Varying an antibody against a bacterial histidine triad nucleotide-binding protein

The starting design was an antibody Fv whose heavy and light chains sat over a short helix and the following loop of a bacterial histidine triad nucleotide-binding protein. Nothing here was measured: the structures were predicted, and each effect on binding reflects how a model scored the interface.

Target: MSEITVFHKILAGEIPADKVYEDERCIVIRDIQPQAPVHLLCIPKEFIRDVSSISQETDPALLGHLLFVASQVARNEGIESSGYRLIFNCGEDSGQEVPYLHLHIIGGKKLPSLG

Starting design: VH: QVQLVQSGAEVKKPGSSVKVSCKASGYTFSTSSISWVRQAPGQGLEYLGYILIYFDATNYNDKFKGRVTITADKSTSTAYMELSSLRSEDTAVYYCARGVPDKEDGAMAVWGQGTMVTVSS VL: DVVMTQSPLSLPVTLGQPASISCRSSQSVDPNDPLNSLYWFQQRPGQSPRRLIYKISNRLSGVPDRFSGSGSGTDFTLKISRVEAEDVGVYYCMQATLDGYTFGQGTKLEIK

Co-folded model of the target and the binder:
């Protein structure tokens, strides 16, 4: 029995989102609570709960595609030269709140130290 | 053009079940959603549940939990709502409606024509 | 559990005059929160419902600009700046949450 998340609903068209990119495998949306001038979320259309749930049955081409799309969108947002951070949060200590894999794309300012 | 075409009117006896179909056309069914809403004669709208088709994930109104089952058949682009243990107060027009994964994303953007279900002894 | 209360339930209006329909929710809506949103629907006599407004104030394509939605917190309003004959019908607010959808009771708009 699946737990429906906000990203399930966004992908199915039940909740509106500010989509900046879409293809057959993923979408990229703006975070509604941005932590930086550019804060985007890259979300696969195929459900993956988190990094810990990645297994031999997960298509690695999908994961590589998420990183590729993130790089293209960072360029389109004008943060390629200044720099950006890509983050997958996994588990409670990371602050993951939505159990649907999503890649944060954060930039447009000097970012705080890791940790 | 986007359409949701529902099955025809039904007359049912108390205690039986009804299964209403909703056939979608003009868009990609498999990556969308279908919601079900009913309206008793002279009454307001009442939410029953939805399905997020790609995920085969359902949500039900707790008032109908255990009596409502929502399914989808991707190969025929058809969603179904089955209501069991029918009572006379289940007499209503049943609607399907879809979310639109486009610029105007959000629930229940396009509606079917409705299916009258009459429960009488 | 969300409770939606509309007022008035019956709204007779003279053609060309403004109309205002109120909707109160037991659960607050933040206009920037995608998890919790407020919609308005119109149902003309003998027809299926039609979505007018999503996210409190955004009109769907094809909805006349005489319709506007507003509000915050628990109080929301649908306004029609100049009522036309085709606006006759029942209007419903609906709150969407991750737990599902809840409609108000409806407001029947009539031309007097």
């Amino acid at each position: 029995m699946s737990e429906i998340t906000v990203f399930h609903k966004i992908l199915a068209g039940e909740i509106p989102a500010d989509k900046v990119y879409e293809d057959e495998r993923c979408i990229v949306i703006r975070d509604i609570q941005p932590q930086a001038p550019v804060h985007l979320l890259c979300i696969p259309k195929e459900f993956i709960r988190d990094v810990s749930s990645i297994s031999q049955e997960t298509d690695p081409a999908l994961l590589g595609h998420l990183l590729f799309v993130a790089s293209q969108v960072a360029r389109n947002e004008g943060i390629e030269s200044s720099g950006y951070r890509l983050i997958f949060n996994c588990g409670e200590d990371s602050g993951q709140e939505v159990p649907y894999l999503h890649l944060h794309i954060i930039g447009g300012k000097k970012l705080p130290s890791l940790g | 053009q986007v359409q949701l075409v529902q099955s025809g009117a039904e007359v049912k006896k108390p205690g039986s079940s009804v299964k209403v179909s909703c056939k979608a056309s003009g868009y990609t069914f498999s990556t969308s959603s279908i919601s079900w809403v009913r309206q008793a004669p002279g009454q307001g709208l009442e939410y029953l549940g939805y399905i997020l088709i790609y995920f085969d994930a359902t949500n039900y109104n707790d008032k109908f939990k255990g009596r409502v089952t929502i399914t989808a058949d991707k190969s025929t682009s058809t969603a179904y709502m089955e209501l069991s243990s029918l009572r006379s107060e289940d007499t209503a027009v049943y609607y399907c409606a879809r979310g639109v994964p486009d610029k105007e994303d959000g629930a229940m953007a396009v509606w079917g024509q409705g299916t009258m279900v009459t429960v009488s002894s | 559990d969300v409770v939606m209360t509309q007022s008035p339930l019956s709204l007779p209006v003279t053609l060309g005059q403004p109309a205002s329909i109120s909707c109160r929710s037991s659960q607050s809506v933040d206009p920037n929160d995608p998890l919790n949103s407020l919609y308005w629907f119109q149902q003309r006599p003998g027809q299926s419902p039609r979505r007018l407004i999503y996210k409190i104030s955004n009109r769907l394509s094809g909805v006349p600009d005489r319709f506007s939605g507003s509000g915050s917190g628990t109080d929301f309003t649908l306004k029609i700046s100049r009522v036309e004959a085709e606006d006759v019908g029942v209007y419903y607010c609906m709150q969407a949450t991750l737990d599902g959808y809840t409609f108000g009771q409806g407001t029947k708009l009539e031309i007097k």

With each chain numbered sequentially, heavy CDR2 lay against the helix around target His8 and Lys9, while heavy CDR3 made backbone hydrogen bonds to target Gly13 and Glu14. Heavy Ser33 and light Tyr101 also hydrogen-bonded to that glutamate, and light CDR1 covered target Val6. Each variant was made from, and compared with, the best design so far, called the baseline.

Heavy Phe55Gln replaced a ring that lay among target His8, Leu11, Phe47 and Tyr100. Predicted binding was far weaker, and the model could not place the antibody reliably. A polar amide was probably a poor substitute in this largely aromatic, hydrophobic pocket.

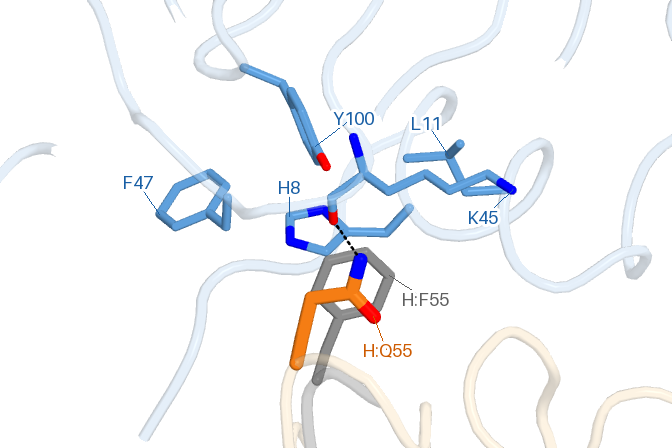
Heavy Phe55Gln, with the old side chain in gray, the new one in orange, and target residues including His8, Leu11, Phe47 and Tyr100 in blue. These views use one predicted model apiece and draw its polar contacts as dashes; the text follows the consensus of the predictions, so the two can differ.

Heavy Leu52Tyr changed a nearby residue that nestled against target Ile4, His8, Lys9 and Ala12. This variant was a much poorer predicted binder, with no dependable binding position. The space against the helix may fit leucine too closely to admit a tyrosine.

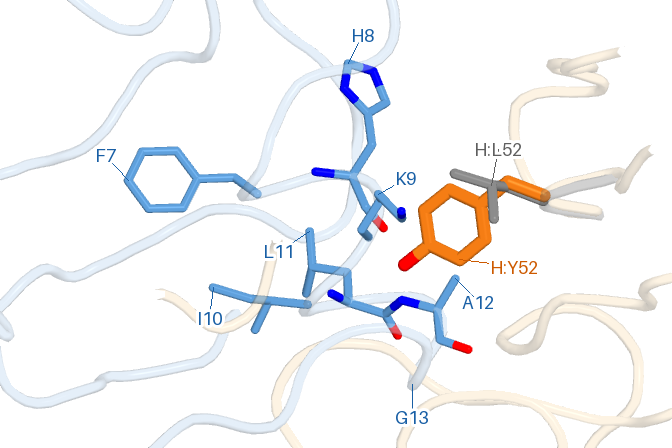
Heavy Leu52Tyr laid onto the earlier design's pose, beside target His8, Lys9 and Ala12.

In heavy CDR3, Ala107Arg altered a residue whose backbone hydrogen-bonded to that of target Glu14. It was far inferior by the score, and the complex was too uncertain to read contacts from. Arginine's bulk may have hindered the close approach that backbone pairing needs.

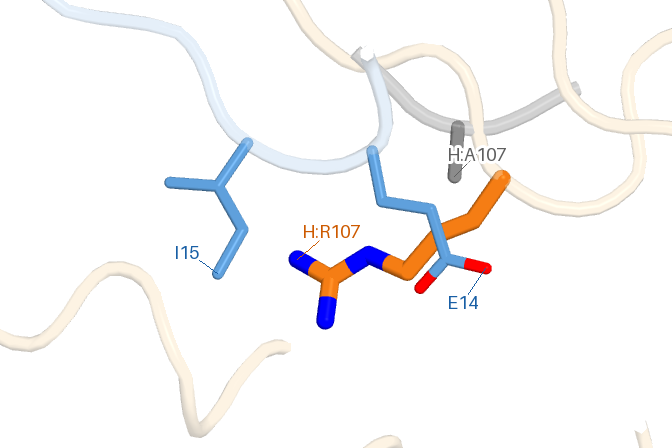
Heavy Ala107Arg with target Glu14 and Ile15.

Heavy Tyr54Arg exchanged a ring resting on target Glu46 for a flexible, positive side chain. The modelled interface improved, and this variant became the baseline. The arginine lay against target Lys45, and heavy Ser33 gained a backbone hydrogen bond to target Ala12. Neighboring positive charges normally repel, so the local contact does not explain the gain, though the new bond could reflect better seating overall.

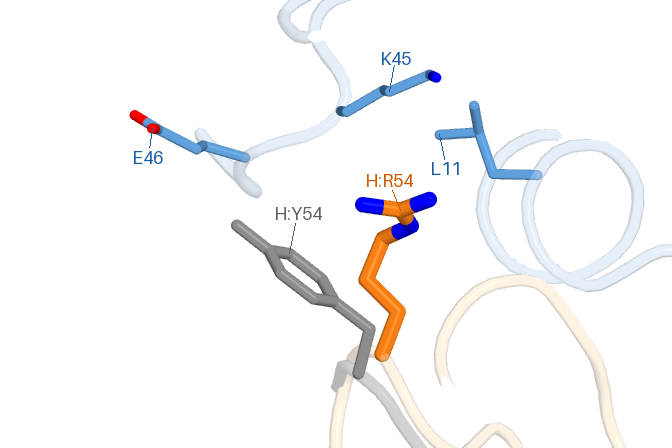
Heavy Tyr54Arg near target Leu11, Lys45 and Glu46.

Heavy Gly106Ala added a methyl group where CDR3 skimmed the target from Gly13 to Pro16. The variant was predicted to bind worse and was dropped. The alanine grazed only target Gly13. Light Leu98 gained contact with target Lys9, but heavy Ser33 lost its new backbone bond and light Pro34 no longer packed against target Val6. Glycine's small size or backbone freedom probably helped the loop fit.

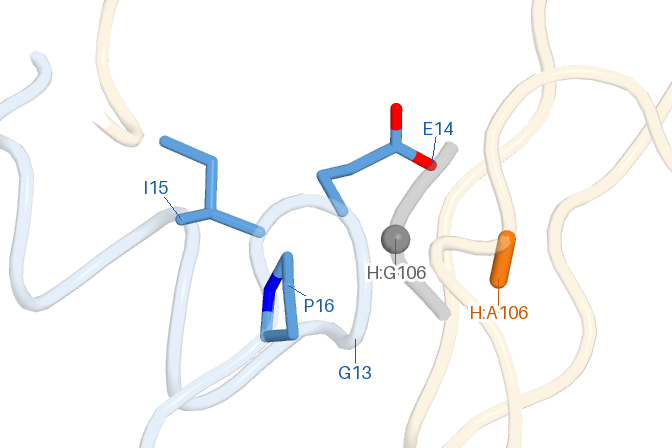
Heavy Gly106Ala alongside target Gly13, Glu14, Ile15 and Pro16.

Heavy Ala57Leu enlarged a side chain that touched target Ile4. Predicted binding was stronger, and the substitution was kept. Leucine held that contact and reached target His8 as well, apparently covering surface that alanine was too short to bury.

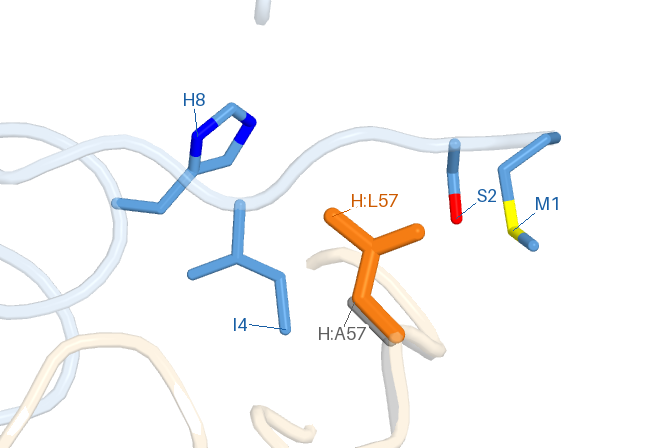
Heavy Ala57Leu with target Met1, Ser2, Ile4 and His8.

The next variant combined heavy Ser32Phe, Phe55Asn and Asp102Tyr. The serine had brushed target Ala12, the phenylalanine had filled the pocket by target Phe47, and the aspartate had no consistent partner. The modelled interface deteriorated sharply, leaving no trustworthy arrangement. Losing the ring is a plausible cause, given heavy Phe55Gln, but the three effects were not separated.

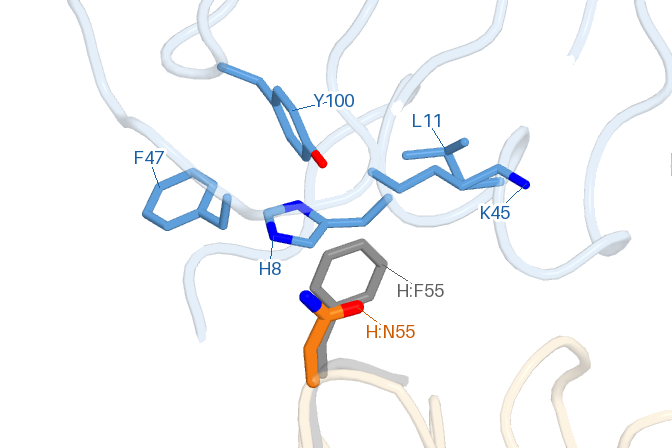
Heavy Phe55Asn among target His8, Leu11, Phe47 and Tyr100.

Light Leu35Ser put a small polar residue where leucine had met target Val6. It was superior by the score and joined the baseline. Serine still touched the valine, while light Asn32 gained contact with target Gln33, light Tyr54 met target Pro16, and the heavy Gly99 backbone hydrogen-bonded to target Glu14. Removing bulk may have let both chains settle more favorably.

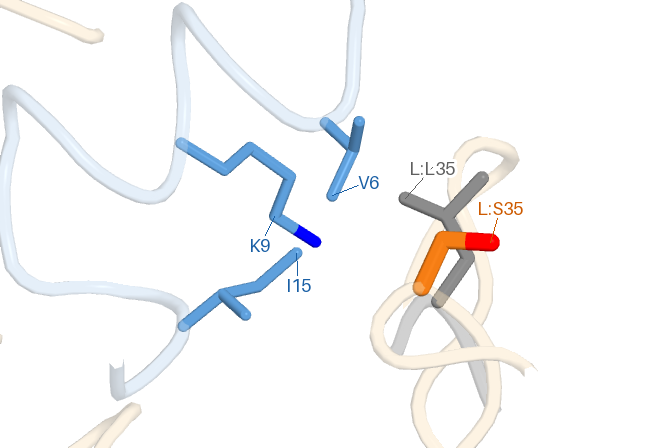
Light Leu35Ser near target Val6, Lys9 and Ile15.

Heavy Pro101Glu and Asp105Gly came together with light Ser37Leu. The proline had rested on target Ala12 and Gly13, the aspartate had only grazed target Pro16 in this baseline, and the serine had made no regular contact. The result was a better predicted binder, and all three were carried forward.

Heavy Glu101 formed a salt bridge and a backbone hydrogen bond with target Lys19, despite lying near the negative target Glu22. Heavy Gly105 stayed peripheral, and light Leu37 reached target Ile15. Elsewhere, heavy Ser35 gained a hydrogen bond to target Glu14, and heavy Arg54 gained one to the backbone of target Leu11. Both charge pairing and hydrophobic burial could have helped, but no single substitution can take the credit.

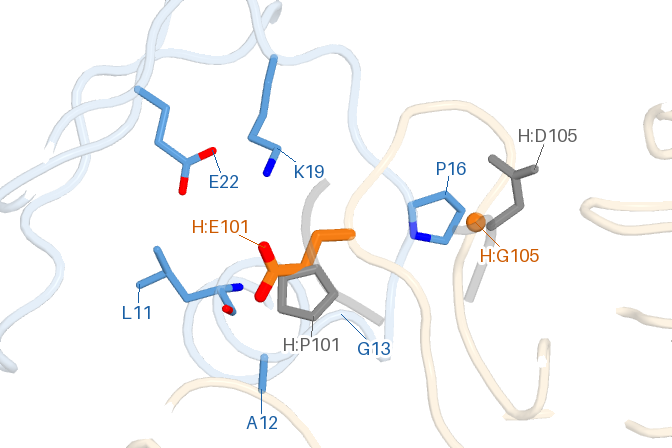
Heavy Pro101Glu and Asp105Gly with target Ala12, Gly13, Pro16, Lys19 and Glu22.

Heavy Ala107Arg was then combined with light Tyr39Asn and Tyr101Ile. The alanine had paired with the target Glu14 backbone, light Tyr39 had lightly touched target Glu14 and Pro16, and light Tyr101 had hydrogen-bonded to target Lys9 and Glu14. Predicted binding was much weaker. The arginine made a salt bridge to target Glu14, but lost the backbone bond and sat near the positive target Lys9. Neither new light residue held a contact. The salt bridge seemingly could not repay the disrupted hydrogen bonds, although the blame cannot be divided among the substitutions.

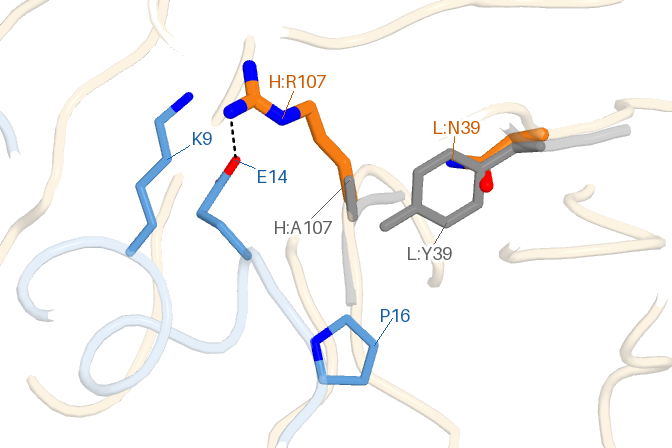
Heavy Ala107Arg and light Tyr39Asn around target Lys9, Glu14 and Pro16.

Heavy Ser33Arg replaced a small residue that touched and hydrogen-bonded to both target Ala12 and Glu14. The variant was predicted to bind far worse, and its placement became uncertain. There was probably too little room for arginine, however attractive the nearby negative charge.

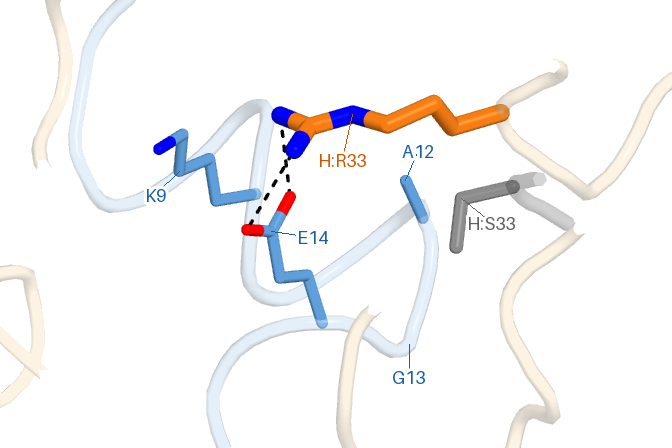
Heavy Ser33Arg beside target Lys9, Ala12, Gly13 and Glu14.

Another variant joined heavy Val100Ser and Glu101Arg with light Asn32Gln. The old residues had supplied, respectively, a backbone bond to target Gly13, the salt bridge to target Lys19 and contact with target Gln33. Predicted binding was essentially unchanged, so the baseline stayed. Serine kept the backbone bond, glutamine stayed on target Gln33, and arginine paired with target Glu22 instead. One salt bridge may have stood in for the other, though opposing effects could also have cancelled.

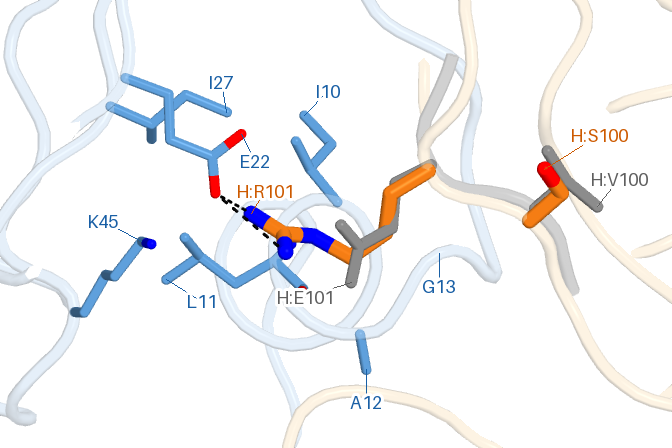
Heavy Glu101Arg and Val100Ser with target Leu11, Ala12, Gly13, Glu22 and Lys45.

Heavy Phe55Leu, light Leu37Ile and light Leu98Val swapped hydrophobic residues at the target's Phe47 pocket, Ile15 and Lys9, respectively. The modelled interface deteriorated, and none was kept. The isoleucine touched target Ile15 and Pro16, but heavy Leu55 scarcely reached target His8 and Phe47, and the valine only brushed target Lys9. Looser packing by the two smaller side chains is a likely explanation, though neither was tested alone.

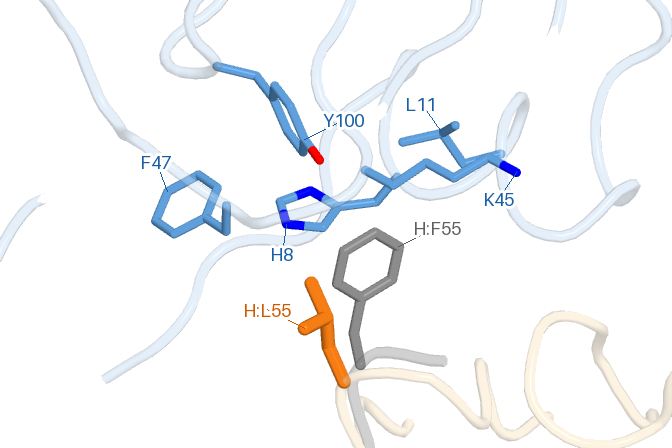
Heavy Phe55Leu with target His8, Leu11, Phe47 and Tyr100.

Heavy Leu57Tyr placed a ring where leucine spanned target Ile4 and His8. This variant was inferior by the score. Of those two contacts, tyrosine kept only the isoleucine, which heavy Tyr50 no longer packed against. Since leucine had also beaten alanine, a medium, branched side chain seemed to fit this surface best.

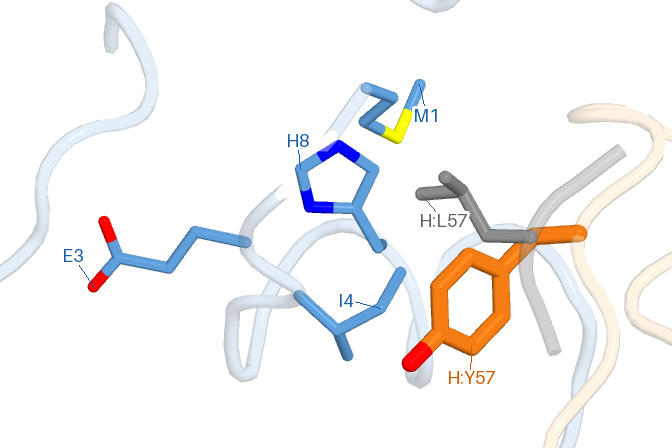
Heavy Leu57Tyr near target Met1, Glu3, Ile4 and His8.

The best design overall carried heavy Tyr54Arg, Ala57Leu, Pro101Glu and Asp105Gly, plus light Leu35Ser and Ser37Leu. It was predicted to bind far better than the start, with a confidently modelled interface.

Final design: VH: QVQLVQSGAEVKKPGSSVKVSCKASGYTFSTSSISWVRQAPGQGLEYLGYILIRFDLTNYNDKFKGRVTITADKSTSTAYMELSSLRSEDTAVYYCARGVEDKEGGAMAVWGQGTMVTVSS VL: DVVMTQSPLSLPVTLGQPASISCRSSQSVDPNDPSNLLYWFQQRPGQSPRRLIYKISNRLSGVPDRFSGSGSGTDFTLKISRVEAEDVGVYYCMQATLDGYTFGQGTKLEIK

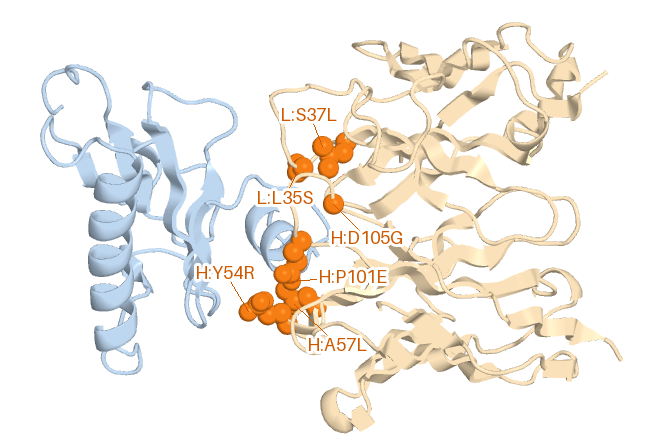
The whole final complex, with the target in pale blue, the binder in pale orange, and side chains that differ from the start as orange spheres.

Against this target, the predictions favor closely fitted hydrophobic side chains along the helix: phenylalanine at heavy 55 for the aromatic pocket, and leucines at heavy 52 and 57 over target Ile4 and His8. They also favor surrounding target Glu14 with neutral hydrogen-bonding groups from heavy Ser33, heavy Ser35, light Tyr101 and the heavy CDR3 backbone, with heavy Gly106 and Ala107 kept small.

Around that core, they prefer arginine to tyrosine at heavy 54 and serine to leucine at light 35. Leucine at light 37 and a charged residue at heavy 101, paired with target Lys19 or Glu22, have support only from combined substitutions. The predictions argue against smaller or polar residues at heavy 55, tyrosine at heavy 52 or 57, and arginine at heavy 33 or 107, where fit appears to matter more than an opposite charge.